A tyrosine flanked in sequence by two aspartates marks this site on a DUF433 domain-containing protein from a Chloroflexota bacterium. The starting binder, a 125-residue nanobody, meets that tyrosine with CDR1 and CDR3, while CDR2 reaches a polar patch nearby. Every structure and binding effect described here is a computed prediction, not a measurement.

Target sequence: MPSGNQRPEFLTEHPHIIRLQGVHGGRPIVRGTGVSVQTIVALFKQNVSPEQIVEDYDGDLTFAQVYDALSYYYDHPGEIDQYLEENRAALEQGWQPPVSS

Starting nanobody: QVQLVESGGGSVQAGGSLRLSCAASGTTTAINLMGWFRQAPGKEREGVAALETVEGGTYYADSVKGRFTVSLDNAKNTVYLQMNSLKPEDTALYYCAAERGFLGGFDRPEEYNYWGQGTQVTVSA

Structure prediction before any mutation:
């Protein structure tokens, strides 16, 4: 079947950023790409430049999309920072005891 | 540009275990989902398991839940598939695949950007 996406889109005030029910837990993503805002923010915090992000995604992301994701982050830093912490905690759960926190 | 190299395939008797590895190289910062597909002769390729490399979410086909476990070694950009309690119907060519985004269809091969060459798993009765 050629048409695959039947999930409702929930728009945000950022034109490139949406939520899809059941995708990334309903967390914000770049529309049409499946790349979450938190992923772009994590790369940016690791000093990967927007230019390098666009290059690494090989045409899947535009500069407008990357900067809109960063703009969303700065409008909603608590939300995105909480997601990044949840991801870190989830990855640590699969490892040995977290006694050194 | 990403390259995926599978290893760990082989032959085993029913009830046995195998561990597959898939090492990713190249622009791995753009990978957000790594997964495993399999294809038996004369059958459609089917999704087996996948892992979100940032969020840590895991996904399994119903036929392998409880028997297979997918995991990631971030330091080596390597995803593993631990296959326990193997059955003859698990016999297939197993492919590693990777995706730059994720839209909720871990088992949709058309959404994956990069593919390995495959590694054969054969389970004897």
């Amino acid at each position: 079947m050629p048409s695959g996406n039947q999930r409702p889109e929930f728009l945000t005030e950022h034109p490139h950023i949406i939520r899809l029910q059941g995708v990334h837990g309903g967390r914000p993503i770049v529309r049409g790409t499946g790349v979450s805002v938190q992923t772009i923010v994590a790369l940016f915090k690791q000093n990967v430049s927007p230019e390098q992000i666009v290059e690494d995604y090989d045409g899947d992301l535009t500069f407008a999309q990357v900067y809109d994701a960063l703009s969303y982050y700065y409008d909603h830093p608590g939300e995105i920072d909480q997601y990044l912490e949840e991801n870190r905690a989830a990855l640590e759960q699969g490892w040995q005891p977290p006694v050194s926190s | 540009q990403v390259q995926l190299v599978e290893s760990g395939g082989g032959s085993v008797q029913a009830g046995g275990s195998l561990r597959l590895s898939c090492a990713a190289s190249g622009t791995t910062t753009a990978i957000n989902l790594m997964g495993w597909f399999r294809q038996a002769p004369g059958k459609e390729r089917e999704g087996v398991a996948a892992l979100e490399t940032v969020e840590g979410g895991t996904y399994y086909a119903d036929s392998v839940k409880g028997r297979f476990t997918v995991s990631l070694d971030n330091a080596k950009n390597t995803v593993y598939l631990q296959m326990n309690s193997l059955k003859p119907e698990d016999t297939a060519l197993y492919y590693c695949a990777a995706e730059r985004g994720f839209l909720g269809g871990f088992d949709r091969p058309e959404e994956y950007n990069y593919w390995g060459q495959g590694t054969q798993v054969t389970v004897s009765a």

Numbering runs sequentially along each chain, not by an antibody scheme. All changes are in the nanobody, and each trial is compared with the baseline, the best design up to that point.

Think of the first trial, A30→F in CDR1, as a large downgrade to predicted binding. The alanine's methyl group rests against target D56 and Y57, the tyrosine just mentioned. With phenylalanine the nanobody cannot be placed reliably, which suggests too little room for a ring.

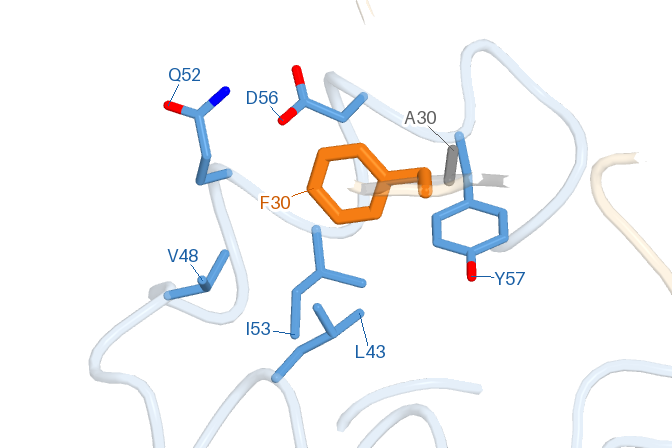
A30→F near target L43, D56 and Y57, with the old side chain in gray, the new one in orange and target residues in blue. Here and below, any dashes link polar atoms that lie close in one sampled model; only those that persist from model to model count as bonds in the text.

Binding-wise, the CDR3 variant with F102→Y and G104→D is predicted to be badly impaired. F102 hydrogen-bonds through its backbone to target H24 and G34, while G104 has no lasting contact. The variant finds no convincing position; the added hydroxyl, the new charge or lost glycine flexibility could each be responsible.

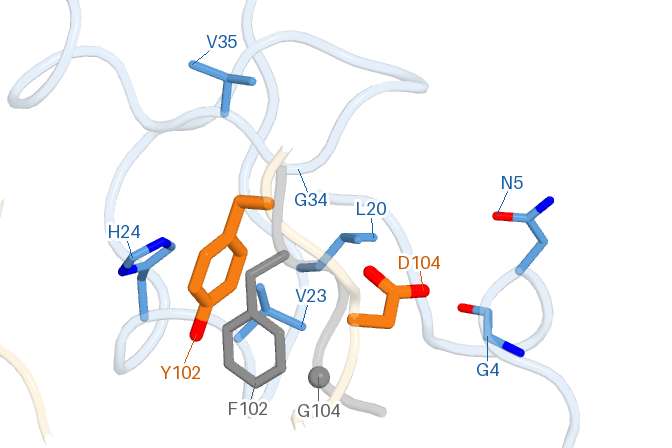
F102→Y and G104→D, with target L20, V23, H24 and G34.

T29→N in CDR1 improves predicted affinity and enters the baseline. Asparagine keeps threonine's contact with target L43 and its hydrogen bond to D56, and now also lies against that aspartate. The compact amide may simply fit this partly polar spot more closely.

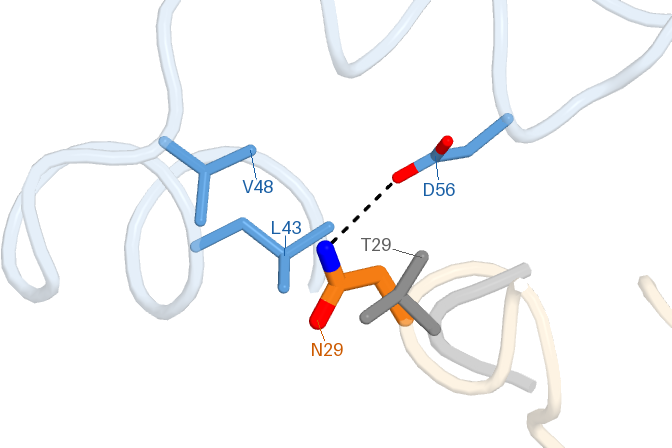
T29→N beside target L43, V48 and D56.

R100→E in CDR3 amounts to a severe downgrade in computed binding. The arginine lies along target Y57 and forms a salt bridge with D60. Glutamate leaves no dependable model of the complex, plausibly because it brings a negative charge to an already acidic stretch.

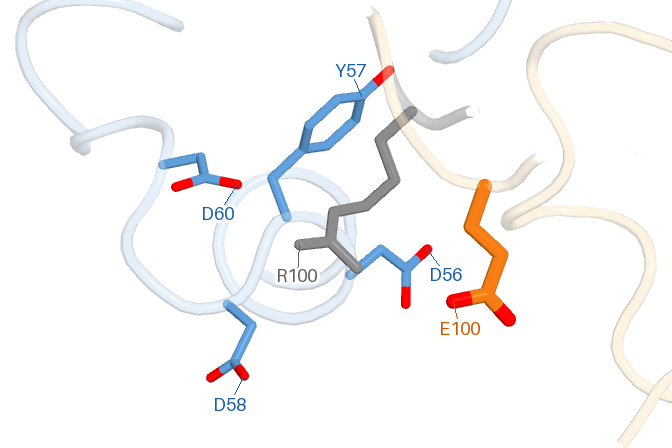
R100→E with target D56, Y57, D58 and D60.

With T27→D in CDR1 and E52→Y in CDR2, modelled binding is greatly impaired. In the baseline, T27 leans on target D56 and E52 only grazes target L91. The variant's placement is uncertain. Repulsion between aspartates is one possibility, but I cannot separate it from the effect of the bulky tyrosine.

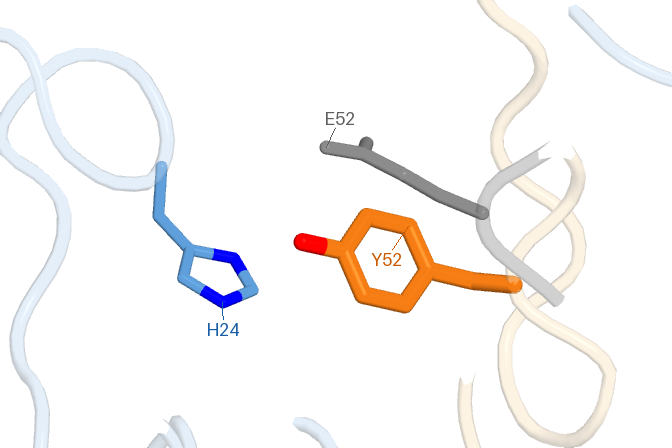
E52→Y near target H24.

Pairing N32→H in CDR1 with R100→A sharply weakens expected affinity. N32 hydrogen-bonds to target T39 and Y57, so both changes disturb residues that meet the tyrosine, and alanine cannot form the salt bridge to target D60. No trustworthy arrangement emerges, and either change could be to blame.

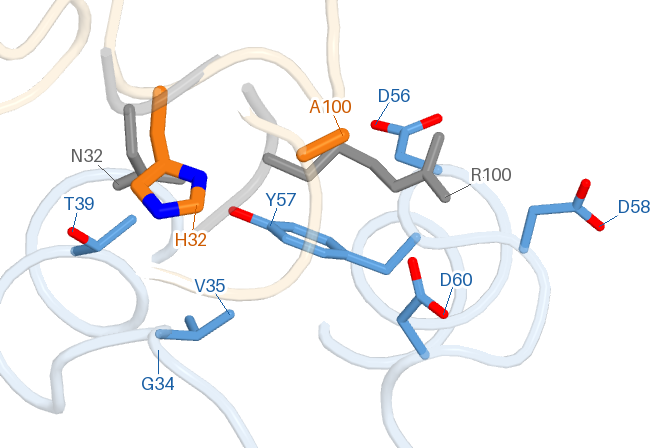
N32→H and R100→A around target T39, Y57 and D60.

Think of V54→Q with T58→R, both in CDR2, as an upgrade to predicted binding; both are carried forward. T58 has no consistent partner, whereas arginine reaches the backbone of target A90 and L91 and rests against G94. Carbonyls near the end of a helix are natural hydrogen-bond partners for its guanidinium group. Glutamine makes only glancing contacts, where valine sits against target T39 and bonds through its backbone to target N87. The nanobody's E55 also gains a salt bridge to target R27. The arginine looks the likelier contributor, but the trial does not isolate it.

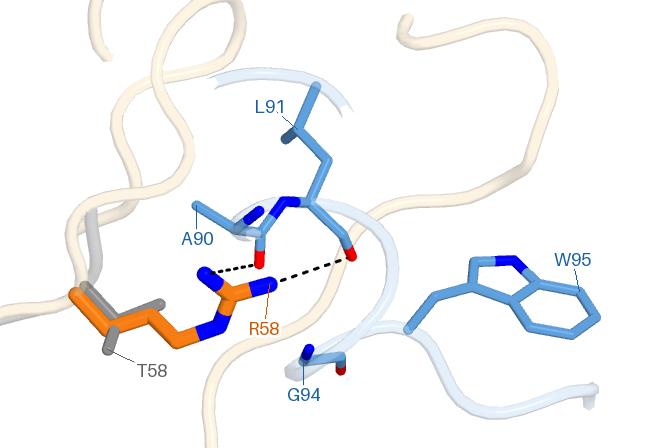
T58→R beside target A90, L91, G94 and W95.

Binding-wise, the A30→S variant is essentially unchanged in the prediction, so alanine stays. Serine keeps the contacts with target D56 and Y57 and adds a hydrogen bond to the D56 backbone. It seems small enough to fit, though the new bond may only repay the cost of taking a hydroxyl out of water.

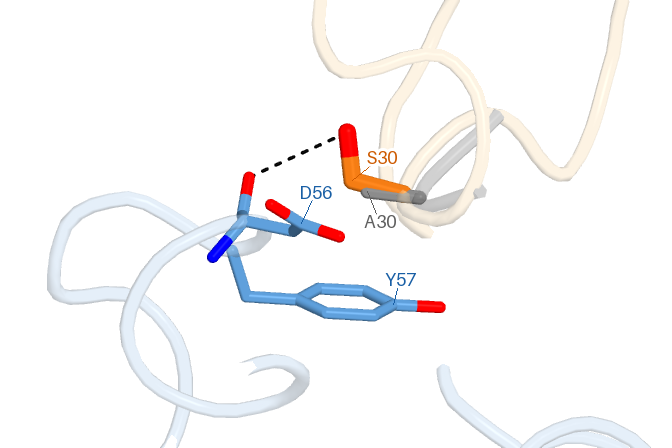
A30→S against target D56 and Y57.

R58→D together with L103→P in CDR3 greatly weakens computed affinity, and the binding geometry becomes unclear. Aspartate lacks the reach and the donor groups that arginine offers the backbone of target A90 and L91. Proline replaces a leucine nestled against target T33 and G34 and constrains the loop, so each change has a plausible cost.

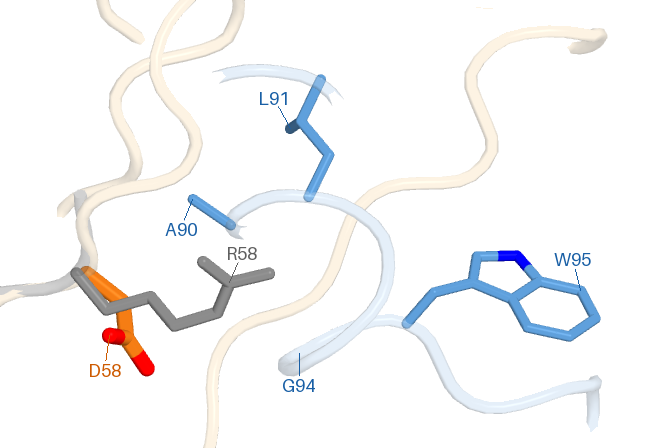
R58→D, with the variant laid onto the earlier design's pose, beside target A90, L91, G94 and W95.

R100→F counts as a major downgrade to modelled binding. In this baseline the arginine contacts target Y57, hydrogen-bonds to its backbone and pairs with target D60. Phenylalanine could in principle lie against the tyrosine, yet the variant cannot be docked with confidence. Taken with the glutamate result, this suggests that arginine's charge and hydrogen bonding matter.

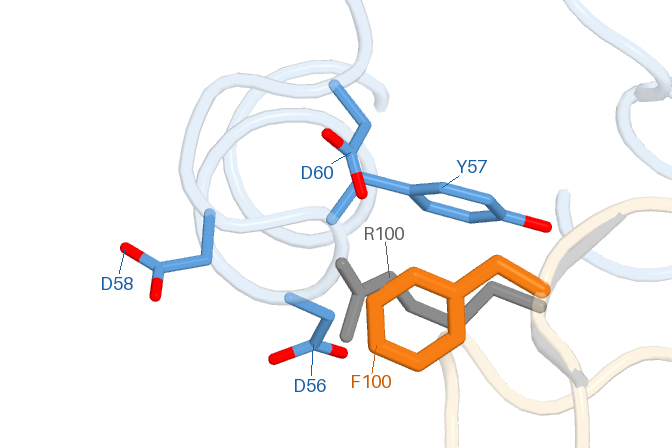
R100→F with target D56, Y57, D58 and D60.

For R108→Y in CDR3, predicted binding is about the same, and the baseline keeps arginine. Either side chain touches target M1, and in the variant the nanobody's E110 adds a hydrogen bond to the M1 backbone. Chain ends are often mobile, which may be why this contact counts for little.

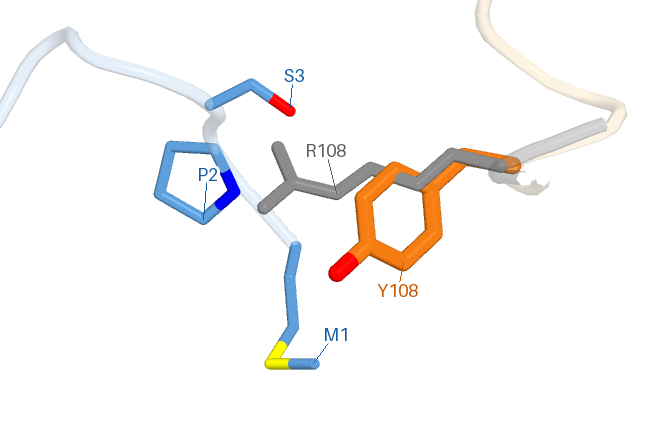
R108→Y near target M1, P2 and S3.

N32→D improves computed affinity and joins the baseline. Aspartate keeps the hydrogen bond to target Y57 and now also sits snugly against it; a carboxylate is a good acceptor for a tyrosine hydroxyl. However, the bond to target T39 disappears, as does the salt bridge from the nanobody's E55 to target R27, so the contacts explain the gain only in part.

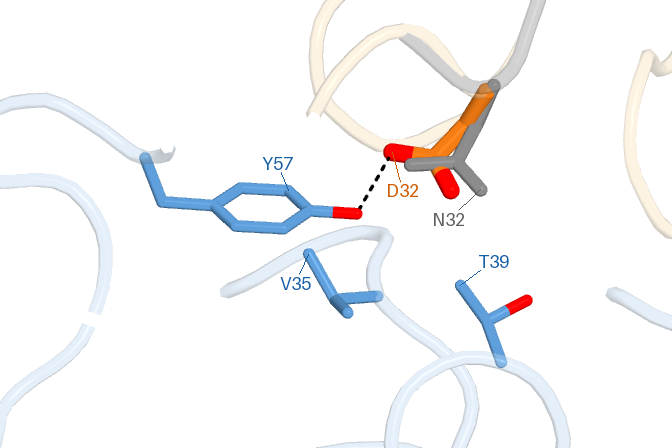
N32→D among target V35, T39 and Y57.

Think of E55→T with L103→I as a steep downgrade to expected binding. The glutamate hydrogen-bonds to target H24, S36 and Q38, whereas the shorter threonine retains only a contact with target N87. Isoleucine meets target V23 instead of T33 and G34, and the nanobody's Q1 picks up a hydrogen bond to target D58. I suspect the lost polar network, though both changes may contribute.

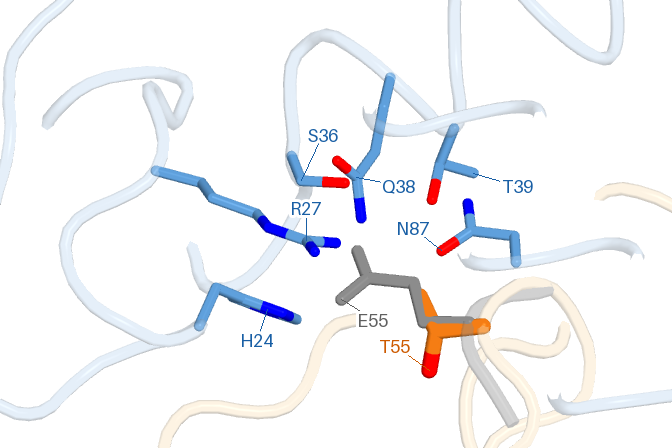
E55→T with target H24, R27, S36, Q38 and N87.

Binding-wise, the G101→R variant in CDR3 is predicted to be strongly impaired. Glycine just brushes target G34, V35 and Y57. Arginine bonds to the backbone of target T33 and presses against T33 and V35, and the nanobody's N29 gains contact with target D56. But D32 loses its hold on target Y57, and E55 its bond to target S36. Making room for the long side chain apparently displaces more useful interactions.

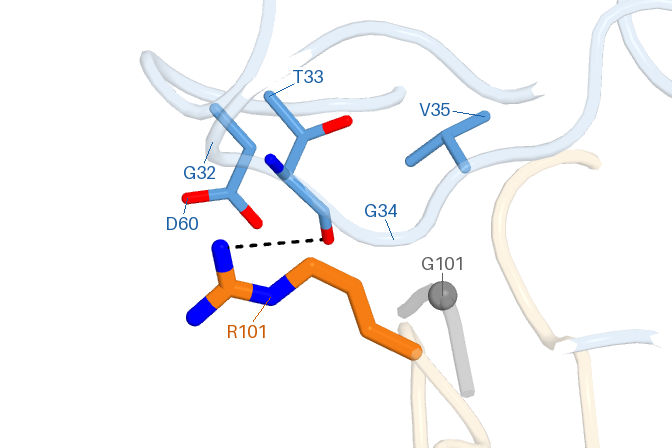
G101→R near target T33, G34, V35 and D60.

F102→Q weakens modelled affinity. The backbone hydrogen bonds from this position to target H24 and G34 give way to faint contacts with target G34 and D60, although the nanobody's G101 now bonds to the G34 backbone. Since a side-chain change costs main-chain bonds, the ring may help set the shape of the loop.

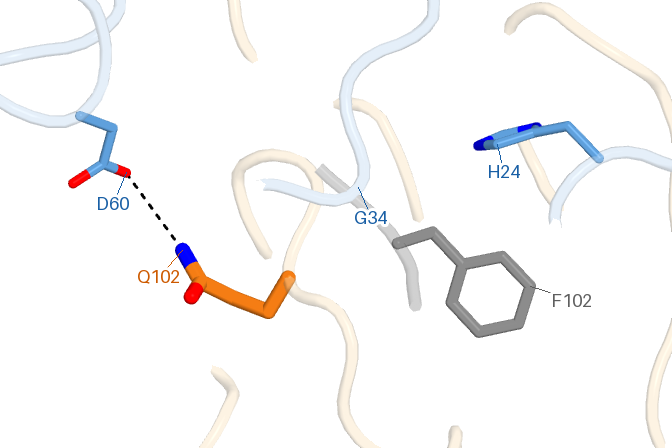
F102→Q beside target H24, G34 and D60.

A30→L is a downgrade to computed binding. Leucine still touches target D56 and Y57 and also reaches L43, but the nanobody shifts on the surface. Its N29 trades a hydrogen bond with target D56 for one with Q46, and its D32 leaves target Y57 for H24. Alongside phenylalanine and serine, this points to a size limit at position 30.

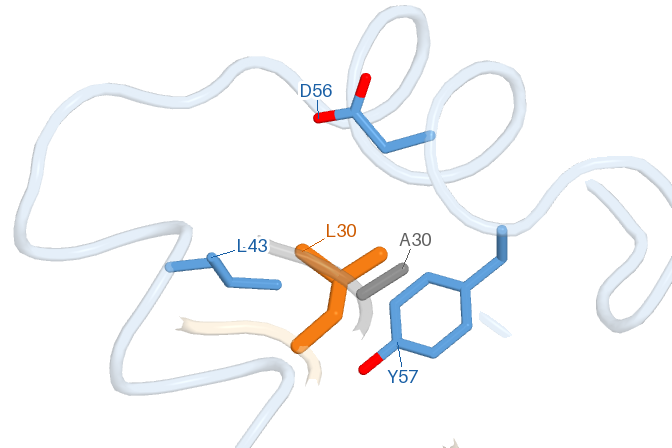
A30→L against target L43, D56 and Y57.

With N29→W, predicted binding is heavily impaired. Tryptophan preserves the contact with target L43 and the hydrogen bond to D56, though not the contact with V48. The greater cost seems to fall on its CDR1 neighbours: A30 comes away from target D56, and D32 lets go of target Y57 and bonds to H24 instead. The indole probably pushes the loop out of place.

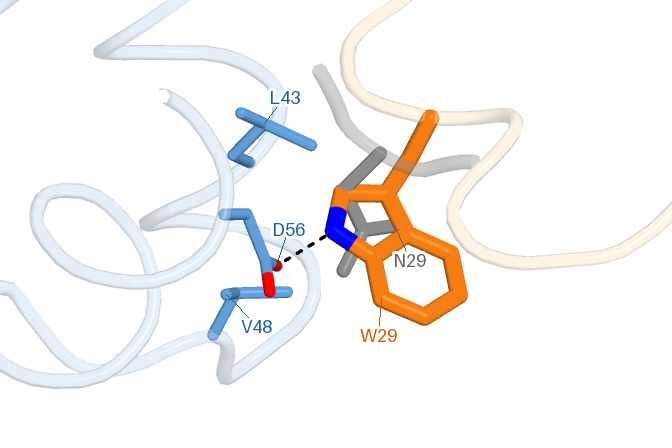
N29→W beside target L43, V48 and D56.

The best design overall carries T29→N, N32→D, V54→Q and T58→R. It is predicted to bind far better than the starting nanobody, and its interface is modelled with confidence.

Final nanobody: QVQLVESGGGSVQAGGSLRLSCAASGTTNAIDLMGWFRQAPGKEREGVAALETQEGGRYYADSVKGRFTVSLDNAKNTVYLQMNSLKPEDTALYYCAAERGFLGGFDRPEEYNYWGQGTQVTVSA

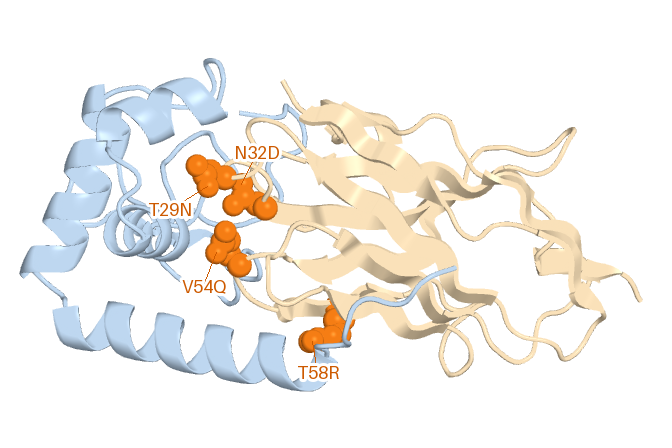
The whole final complex, with the target in pale blue, the nanobody in pale orange and the side chains that differ from the start as orange spheres.

The predictions favor a binder that fits closely around target Y57 and its acidic neighbours. In CDR1, that means a compact polar asparagine at 29 for target L43, V48 and D56, a small alanine or serine at 30, and an aspartate at 32 to bond with the tyrosine. In CDR3, they favor arginine at 100 to span target Y57 and D60, glycine at 101, and phenylalanine at 102, whose backbone meets target H24 and G34.

The support is less direct where residues change only in pairs, but it points to glutamate at 55 for target H24, S36 and Q38, arginine at 58 for the target backbone around A90, and leucine at 103 against target T33 and G34. The things to avoid are bulk at 29, 30 or 101 and loss of the positive charge at 100. In these models, new contacts from a larger side chain do not make up for pulling CDR1 away from the tyrosine.